Scientist: The target is Mini-ribonuclease 3 from Gemella, possibly just one domain of it: MEKAITFKFTEKNFDNPKQMQALTLAYIGDSIYDIISREYIMKHHLGKINDLHHTVSTIVSARAQARFMMYLLEENFLTEEEKKIYNRAKNQKNNSKAKNSSIMEYKLATGLEAVFGYLYLEKNFERLEEMFNHIIKFYEKKQ

The starting binder is a nanobody of 113 residues: DVQLQASGGGSVQAGGSLRLSCVASQNISRFLSIGWYRQVPGSQRERVALIIDDAPFYAGSVEGRFTISRDNAKNSIYLQMNNLKPEDSAVYYCRAISTNEYWGQGTQVTVSS

Computed backbone of the complex, before any changes:
Amino acid sequence: MEKAITFKFTEKNFDNPKQMQALTLAYIGDSIYDIISREYIMKHHLGKINDLHHTVSTIVSARAQARFMMYLLEENFLTEEEKKIYNRAKNQKNNSKAKNSSIMEYKLATGLEAVFGYLYLEKNFERLEEMFNHIIKFYEKKQ
Amino acid sequence: DVQLQASGGGSVQAGGSLRLSCVASQNISRFLSIGWYRQVPGSQRERVALIIDDAPFYAGSVEGRFTISRDNAKNSIYLQMNNLKPEDSAVYYCRAISTNEYWGQGTQVTVSS
């Protein structure tokens, strides 16, 4: 992205995204990741609306996000700060009942969303784009 | 809980081949990731090869020589190791990611000059 959209809903910026609650970062990151993913798919699937719904789920689902996060971790792609954000978010939820892979998928996905939220609130749009492009390299390799 | 049983290690001359096997106690088709790590005494475990979402990934030191594969019907993961070198000598562990991280007991590979 050459320029990111900046909204002025208030005159105050977020003071310190590094110190924000991890689930709050994941809250906004879920939306940012979803918007970026949908724009990517629209650019590659224009004119195929039924395919858009299916294709979106292959990128934004908790299962997909979990696999992308594992890929990022195995490639050692995250900065030290991004790893801290990821770890805080992954460990925030207290699961009352353990389930098979769905619980680990949820934790990994929440971590990915928190990193995206963090980068967005830091206005680090260059890094945000770099991270999404890296995820997409993995996604396209599977296709 | 997932139990992993690694086997197939042994002693071999440099240039030789070995095939490691890892049998899981549960259906491996549902794992997020599964693969092989190795450890030399006094060092950290290092990634050798793994599968994420059916895509294999290799450490640079083994790429082109080692091949990871899986057989879902047998709940088994394999590591075919060709053109073995003395520096490949280590205990090899299989690792699975599902609800948690699980490790096998390991199998010793020894490559002599």

Numbering runs sequentially along each chain, with no antibody scheme. Where is the site?

Colleague: It lies on the target's helices, taking in A66, R67, M70, Y71, L73, E74, E75, K90, S101, M104, K107, L108, F138, K141 and K142. Every structure and binding outcome here is predicted by computation, not measured. Each variant is built on the best design so far, the template. The starting nanobody has no reliable pose on the target.

Scientist: Is the variant with L50V in CDR2 and R95K in CDR3 a stronger binder?

Colleague: No, it's predicted to bind about as well. Both changes are conservative, and the binder has no dependable placement before or after. The template stays.

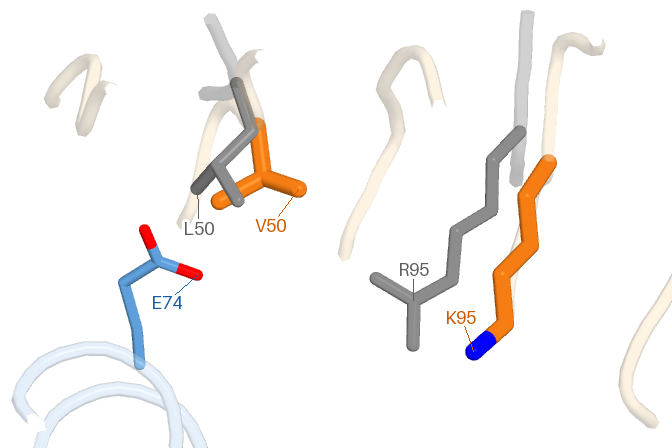
L50V and R95K near target E74, with old side chains gray, new ones orange and target residues blue. Each close-up shows one of several predicted models, with close polar atoms joined by dashes; the text counts only contacts that most of the models share.

Scientist: Following L32F in CDR1 and R95S, how does the binder compare with the template?

Colleague: It's predicted to bind worse. One change adds an aromatic ring and the other removes a positive charge, but with the pose still uncertain, contacts can't explain the decline.

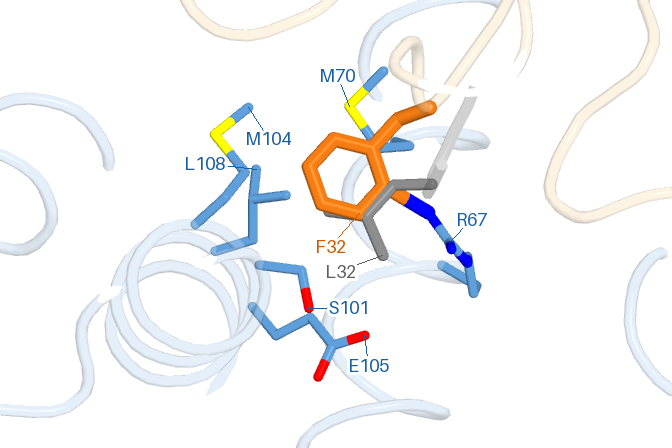
L32F with target R67, M70, M104 and L108.

Scientist: What's the expected outcome of D54R in CDR2 with T99V in CDR3?

Colleague: Likely impaired. This reverses a charge and swaps a hydroxyl for a methyl group. Again there's no settled pose to interpret, and both changes are dropped.

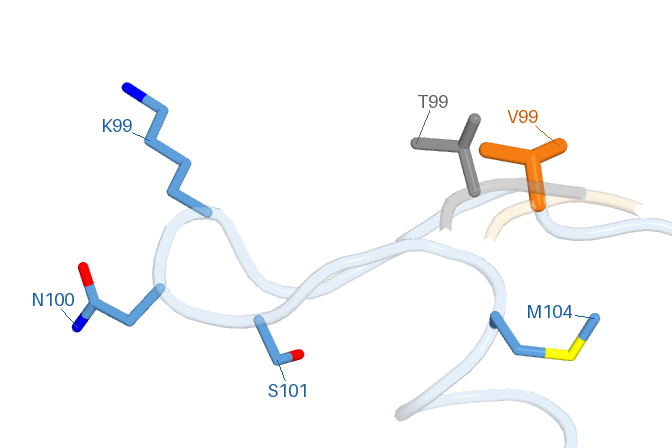
T99V with target K99, N100, S101 and M104.

Scientist: Is the variant with R30D in CDR1 and T99N a stronger binder?

Colleague: Yes, it's predicted to be stronger, and it becomes the template. A definite pose now appears. The binder's D30 forms a salt bridge with target R63 and a backbone hydrogen bond to R67, while its N99 only grazes target N100, S101 and M104. An acid plausibly suits those arginines better than another arginine does, though the changes aren't tested separately.

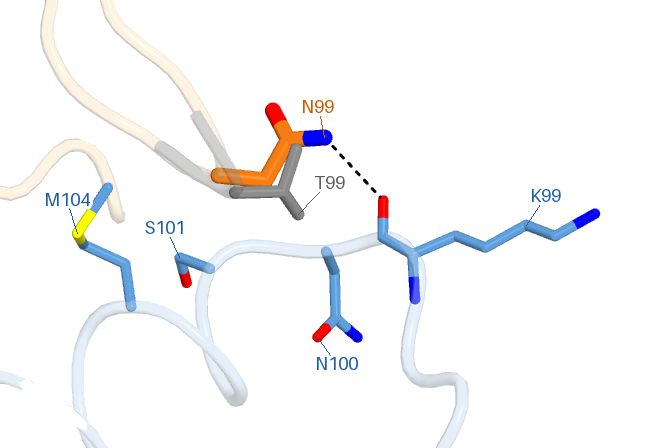
T99N with target K99, N100, S101 and M104.

Scientist: After I52A in CDR2 and I97L in CDR3, how does binding compare?

Colleague: It's predicted to be far worse, so the template stands. The binder's I52 rests against target R67, M70, Y71 and F138, and its I97 against M70. The variant loses that defined pose. Alanine probably leaves the largely hydrophobic patch underfilled, but leucine's different branching could matter too.

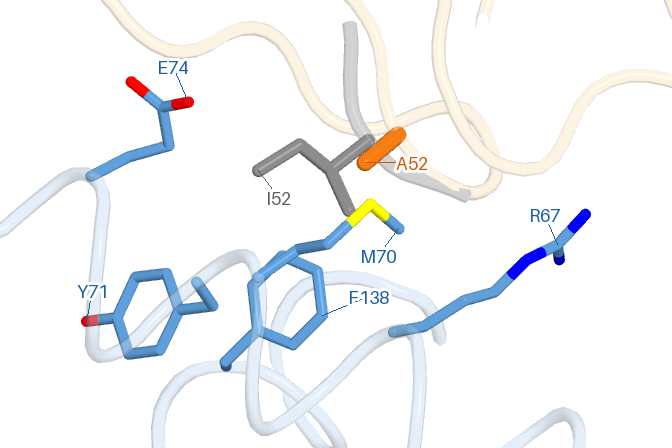
I52A with target R67, M70, Y71, E74 and F138.

Scientist: What should we expect from A55V in CDR2 with N99D?

Colleague: Likely a large improvement, and both changes enter the template. The binder's A55 only brushes target F138 and K142, whereas valine packs against F138, K141 and K142. Its extra methyl groups suit an aromatic ring and the hydrocarbon stems of lysines. The binder's D99 makes just glancing contact with target N100 and M104. Valine offers the more visible explanation, but the new charge may contribute.

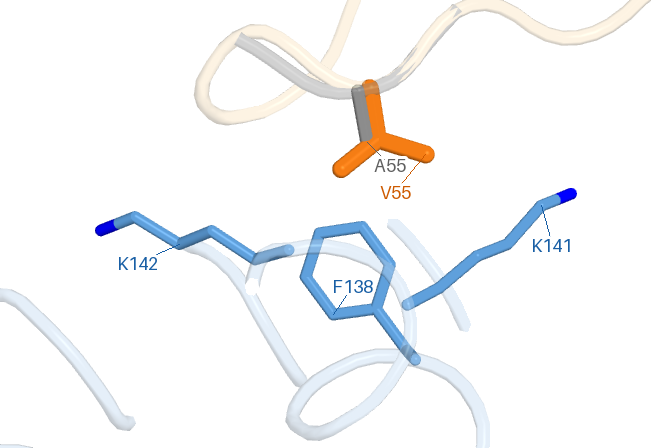
A55V with target F138, K141 and K142.

Scientist: Does the I52H and V55L variant bind more strongly?

Colleague: No, it's predicted to be much weaker, with no trustworthy pose. In the template, I52 meets target R67, M70, Y71, E74 and F138, and V55 sits beside F138, K141 and K142. Histidine brings a polar ring to a greasy surface, and leucine may be too long for valine's place. Neither is kept.

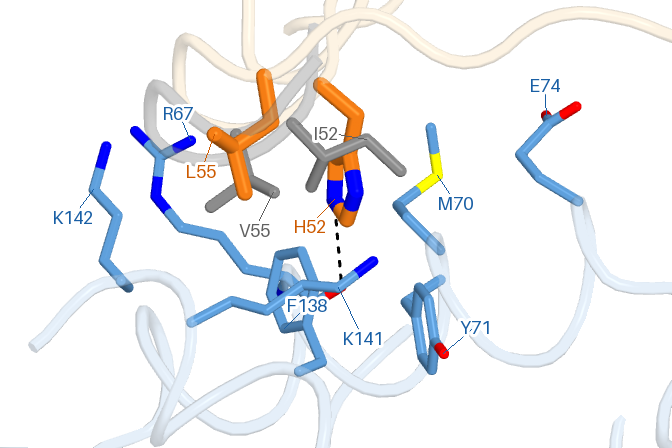
I52H and V55L with target R67, M70, Y71, F138, K141 and K142.

Scientist: Following L32Y and I52V, how does the binder compare with the template?

Colleague: It's predicted to bind worse. The binder's L32 packs against target M70, M104, E105 and L108. Tyrosine adds R63, A66 and R67 and hydrogen-bonds to E105, but leaves M104. The shorter V52 gives up target R67 and F138. Elsewhere, binder F57 moves from F138 to E74 and E75, V55 loses K142, and framework R47 loses its salt bridge to E75. The new contacts apparently don't repay those losses, so the template stays.

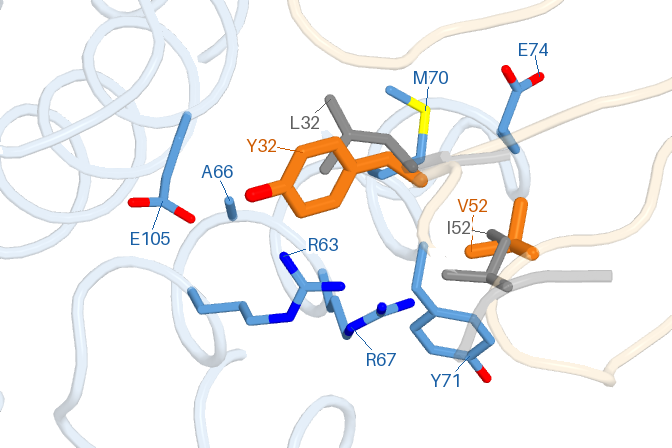
L32Y and I52V with target R63, A66, R67, M70, Y71, E74 and E105.

Scientist: What's the outlook for D53Q in CDR2 with D99N?

Colleague: Binding is likely much impaired. The binder's D53 lies against target R67 and K142 and forms a salt bridge with K142. Neutral glutamine keeps only the R67 contact, and binder V55 loses K142 as well. Position 99 touches the target lightly either way. The lost charge pair is the clearest suspect, although both changes remove an acid. The template keeps its aspartates.

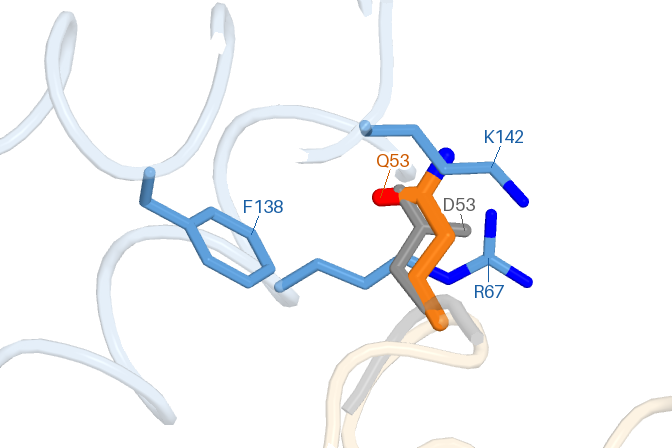
D53Q with target R67, F138 and K142.

Scientist: Is the D54G and I97R variant a stronger binder?

Colleague: Yes, stronger by prediction, and it's the new template. Arginine keeps isoleucine's packing against target M70 and adds a salt bridge to E74, fitting a spot where a hydrophobic residue adjoins an acid. Binder S33 also gains a hydrogen bond to E74, and L32 reaches A66. Against that, the salt bridges from binder D30 to R63 and from R47 to E74 go, as does I52's contact with R67. Position 54 makes no lasting contact before or after, so any help from glycine is probably indirect.

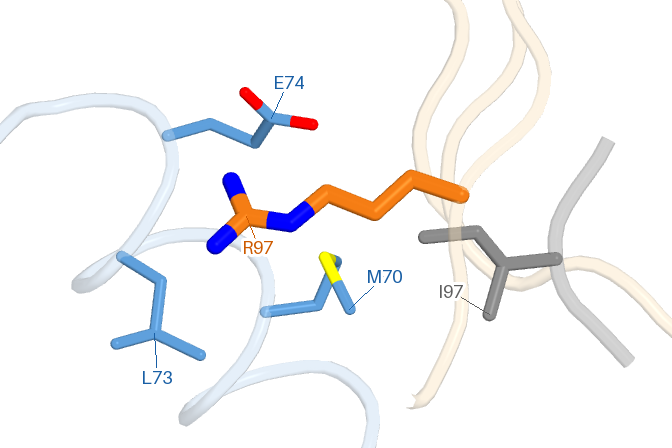
I97R with target M70, L73 and E74.

Scientist: With D53S, plus S98E in CDR3, how does binding compare?

Colleague: It's predicted to be worse, and neither change is kept. In this template, D53 forms salt bridges with target R67 and K142. Serine hydrogen-bonds to R67's backbone and touches F138, but can't pair with those charges. Binder residue 98 lies against target M104 either way, so the lost bridges seem the likelier cause.

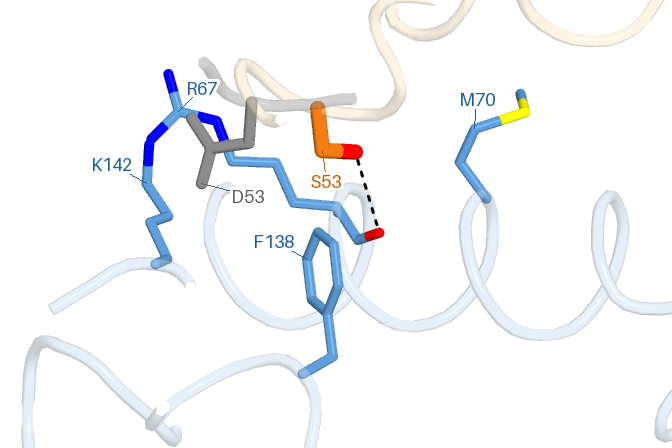
D53S with target R67, M70, F138 and K142.

Scientist: What's the expected result of I52M with S98L?

Colleague: Likely comparable, so the template stays. Methionine covers the same target residues as isoleucine: M70, Y71, E74 and F138. A flexible hydrophobic chain of similar size seems acceptable there. The binder's L98 adds target S101 to its M104 contact, and R47 regains a salt bridge with E74, without a clear net benefit.

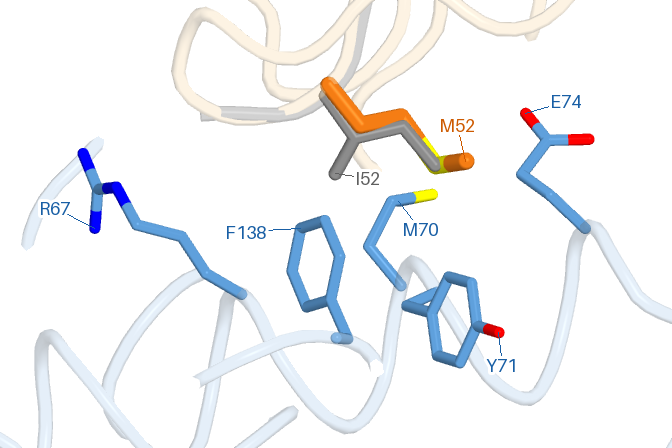
I52M with target R67, M70, Y71, E74 and F138.

Scientist: Is the D53Y and S98D variant a stronger binder?

Colleague: No, it's predicted to be far weaker and is set aside. Tyrosine trades the salt bridges to target R67 and K142 for packing against R63, A66 and R67, with hydrogen bonds involving R67 and E105. The binder's D98 loses M104, its L32 loses A66 and R67, and its S33 loses M70. Every replacement of D53 accompanies a decline, which suggests its charge matters, though each comes with another change.

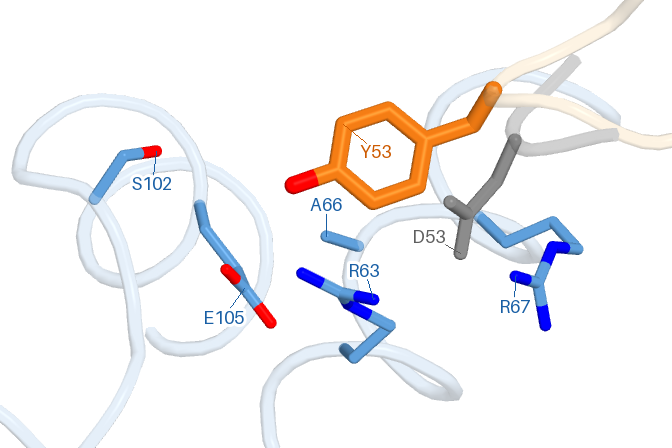
D53Y with target R63, A66, R67 and E105, the old binder overlaid on the new pose.

Scientist: Following F57N in CDR2 and R97E, how does the binder fare against the template?

Colleague: It's predicted to bind far worse, and the pose becomes uncertain. The binder's F57 packs against target Y71, F138 and K141, a surface that small, polar asparagine would cover poorly. Glutamate at 97 would put a negative charge beside target E74, where arginine makes a salt bridge. Either could be costly, and both are rejected.

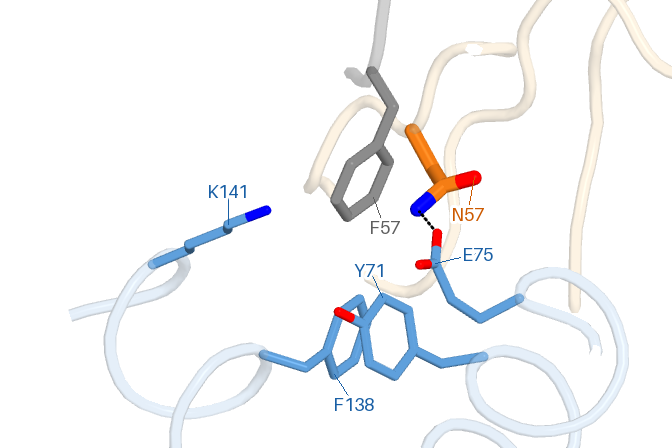
F57N with target Y71, E75, F138 and K141.

Scientist: What do the predictions say about I52F with D99H?

Colleague: Likely a large loss, leaving the template in place. Phenylalanine touches the same target residues as isoleucine, but binder L32 loses A66 and S33 loses its packing against M70 and E74, perhaps because the ring displaces CDR1. In this template, binder D99 forms a salt bridge with target K107, which histidine exchanges for contact with M104. Bulk, charge or both could be responsible.

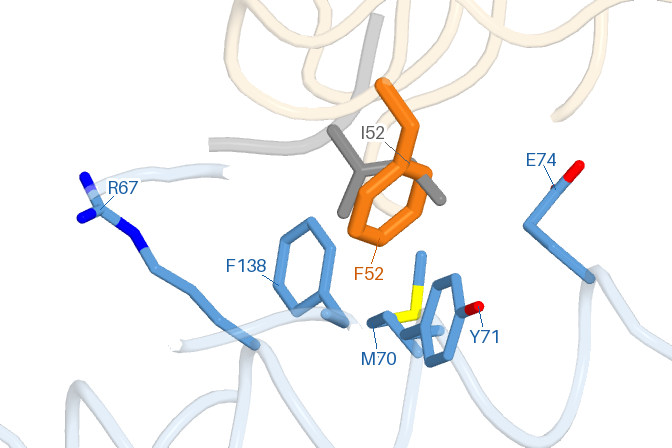
I52F with target R67, M70, Y71, E74 and F138.

Scientist: Is the variant with L32F and S33I, both in CDR1, a stronger binder?

Colleague: No, it's predicted to be much weaker. Leucine fits among target A66, R67, M70, M104 and L108, while phenylalanine keeps only R67 and M70. Isoleucine lacks the hydroxyl that serine can offer target E74, and loses both that hydrogen bond and the M70 contact. Binder L50, I52 and S98 also lose E74, M70 and M104 respectively, suggesting that the bulkier pair seats the binder poorly.

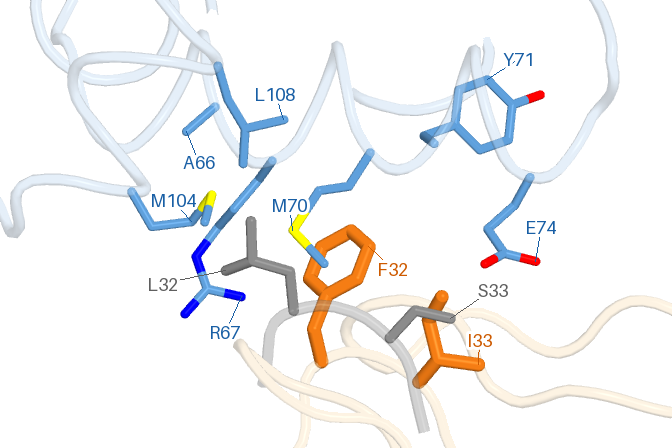
L32F and S33I with target A66, R67, M70, E74, M104 and L108.

Scientist: Which design is best overall?

Colleague: The one carrying R30D, D54G, A55V, I97R and T99D relative to the start. It's predicted to bind far better than the starting nanobody, with a confidently modelled interface. Its sequence is: DVQLQASGGGSVQAGGSLRLSCVASQNISDFLSIGWYRQVPGSQRERVALIIDGVPFYAGSVEGRFTISRDNAKNSIYLQMNNLKPEDSAVYYCRARSDNEYWGQGTQVTVSS

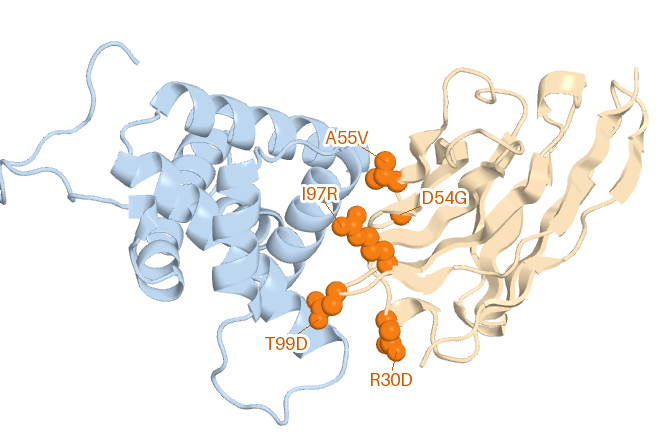
The final complex, with the target pale blue, the binder pale orange and side chains that differ from the start as orange spheres.

Scientist: So what does this target want from a binder?

Colleague: The predictions favor a snug hydrophobic center bordered by matched charges. Binder L32 lies on target M70, M104 and L108, and isoleucine or perhaps methionine at 52 covers M70, Y71 and F138. V55 and F57 pack around target F138 and K141.

At the edges, they favor binder acids at 53, facing target R67 and K142, and at 99, facing K107. Target E74 is met by binder R95, R97 and the small, polar S33, while binder R47 pairs with E75.

They disfavor variants with rings at binder positions 32 or 52, a smaller residue at 52, a small polar one at 57, neutral residues at 53 or an acid at 97. Since the changes come in pairs, these preferences are inferences, but extra contacts generally don't seem to compensate for a poorer fit or a lost charge partner.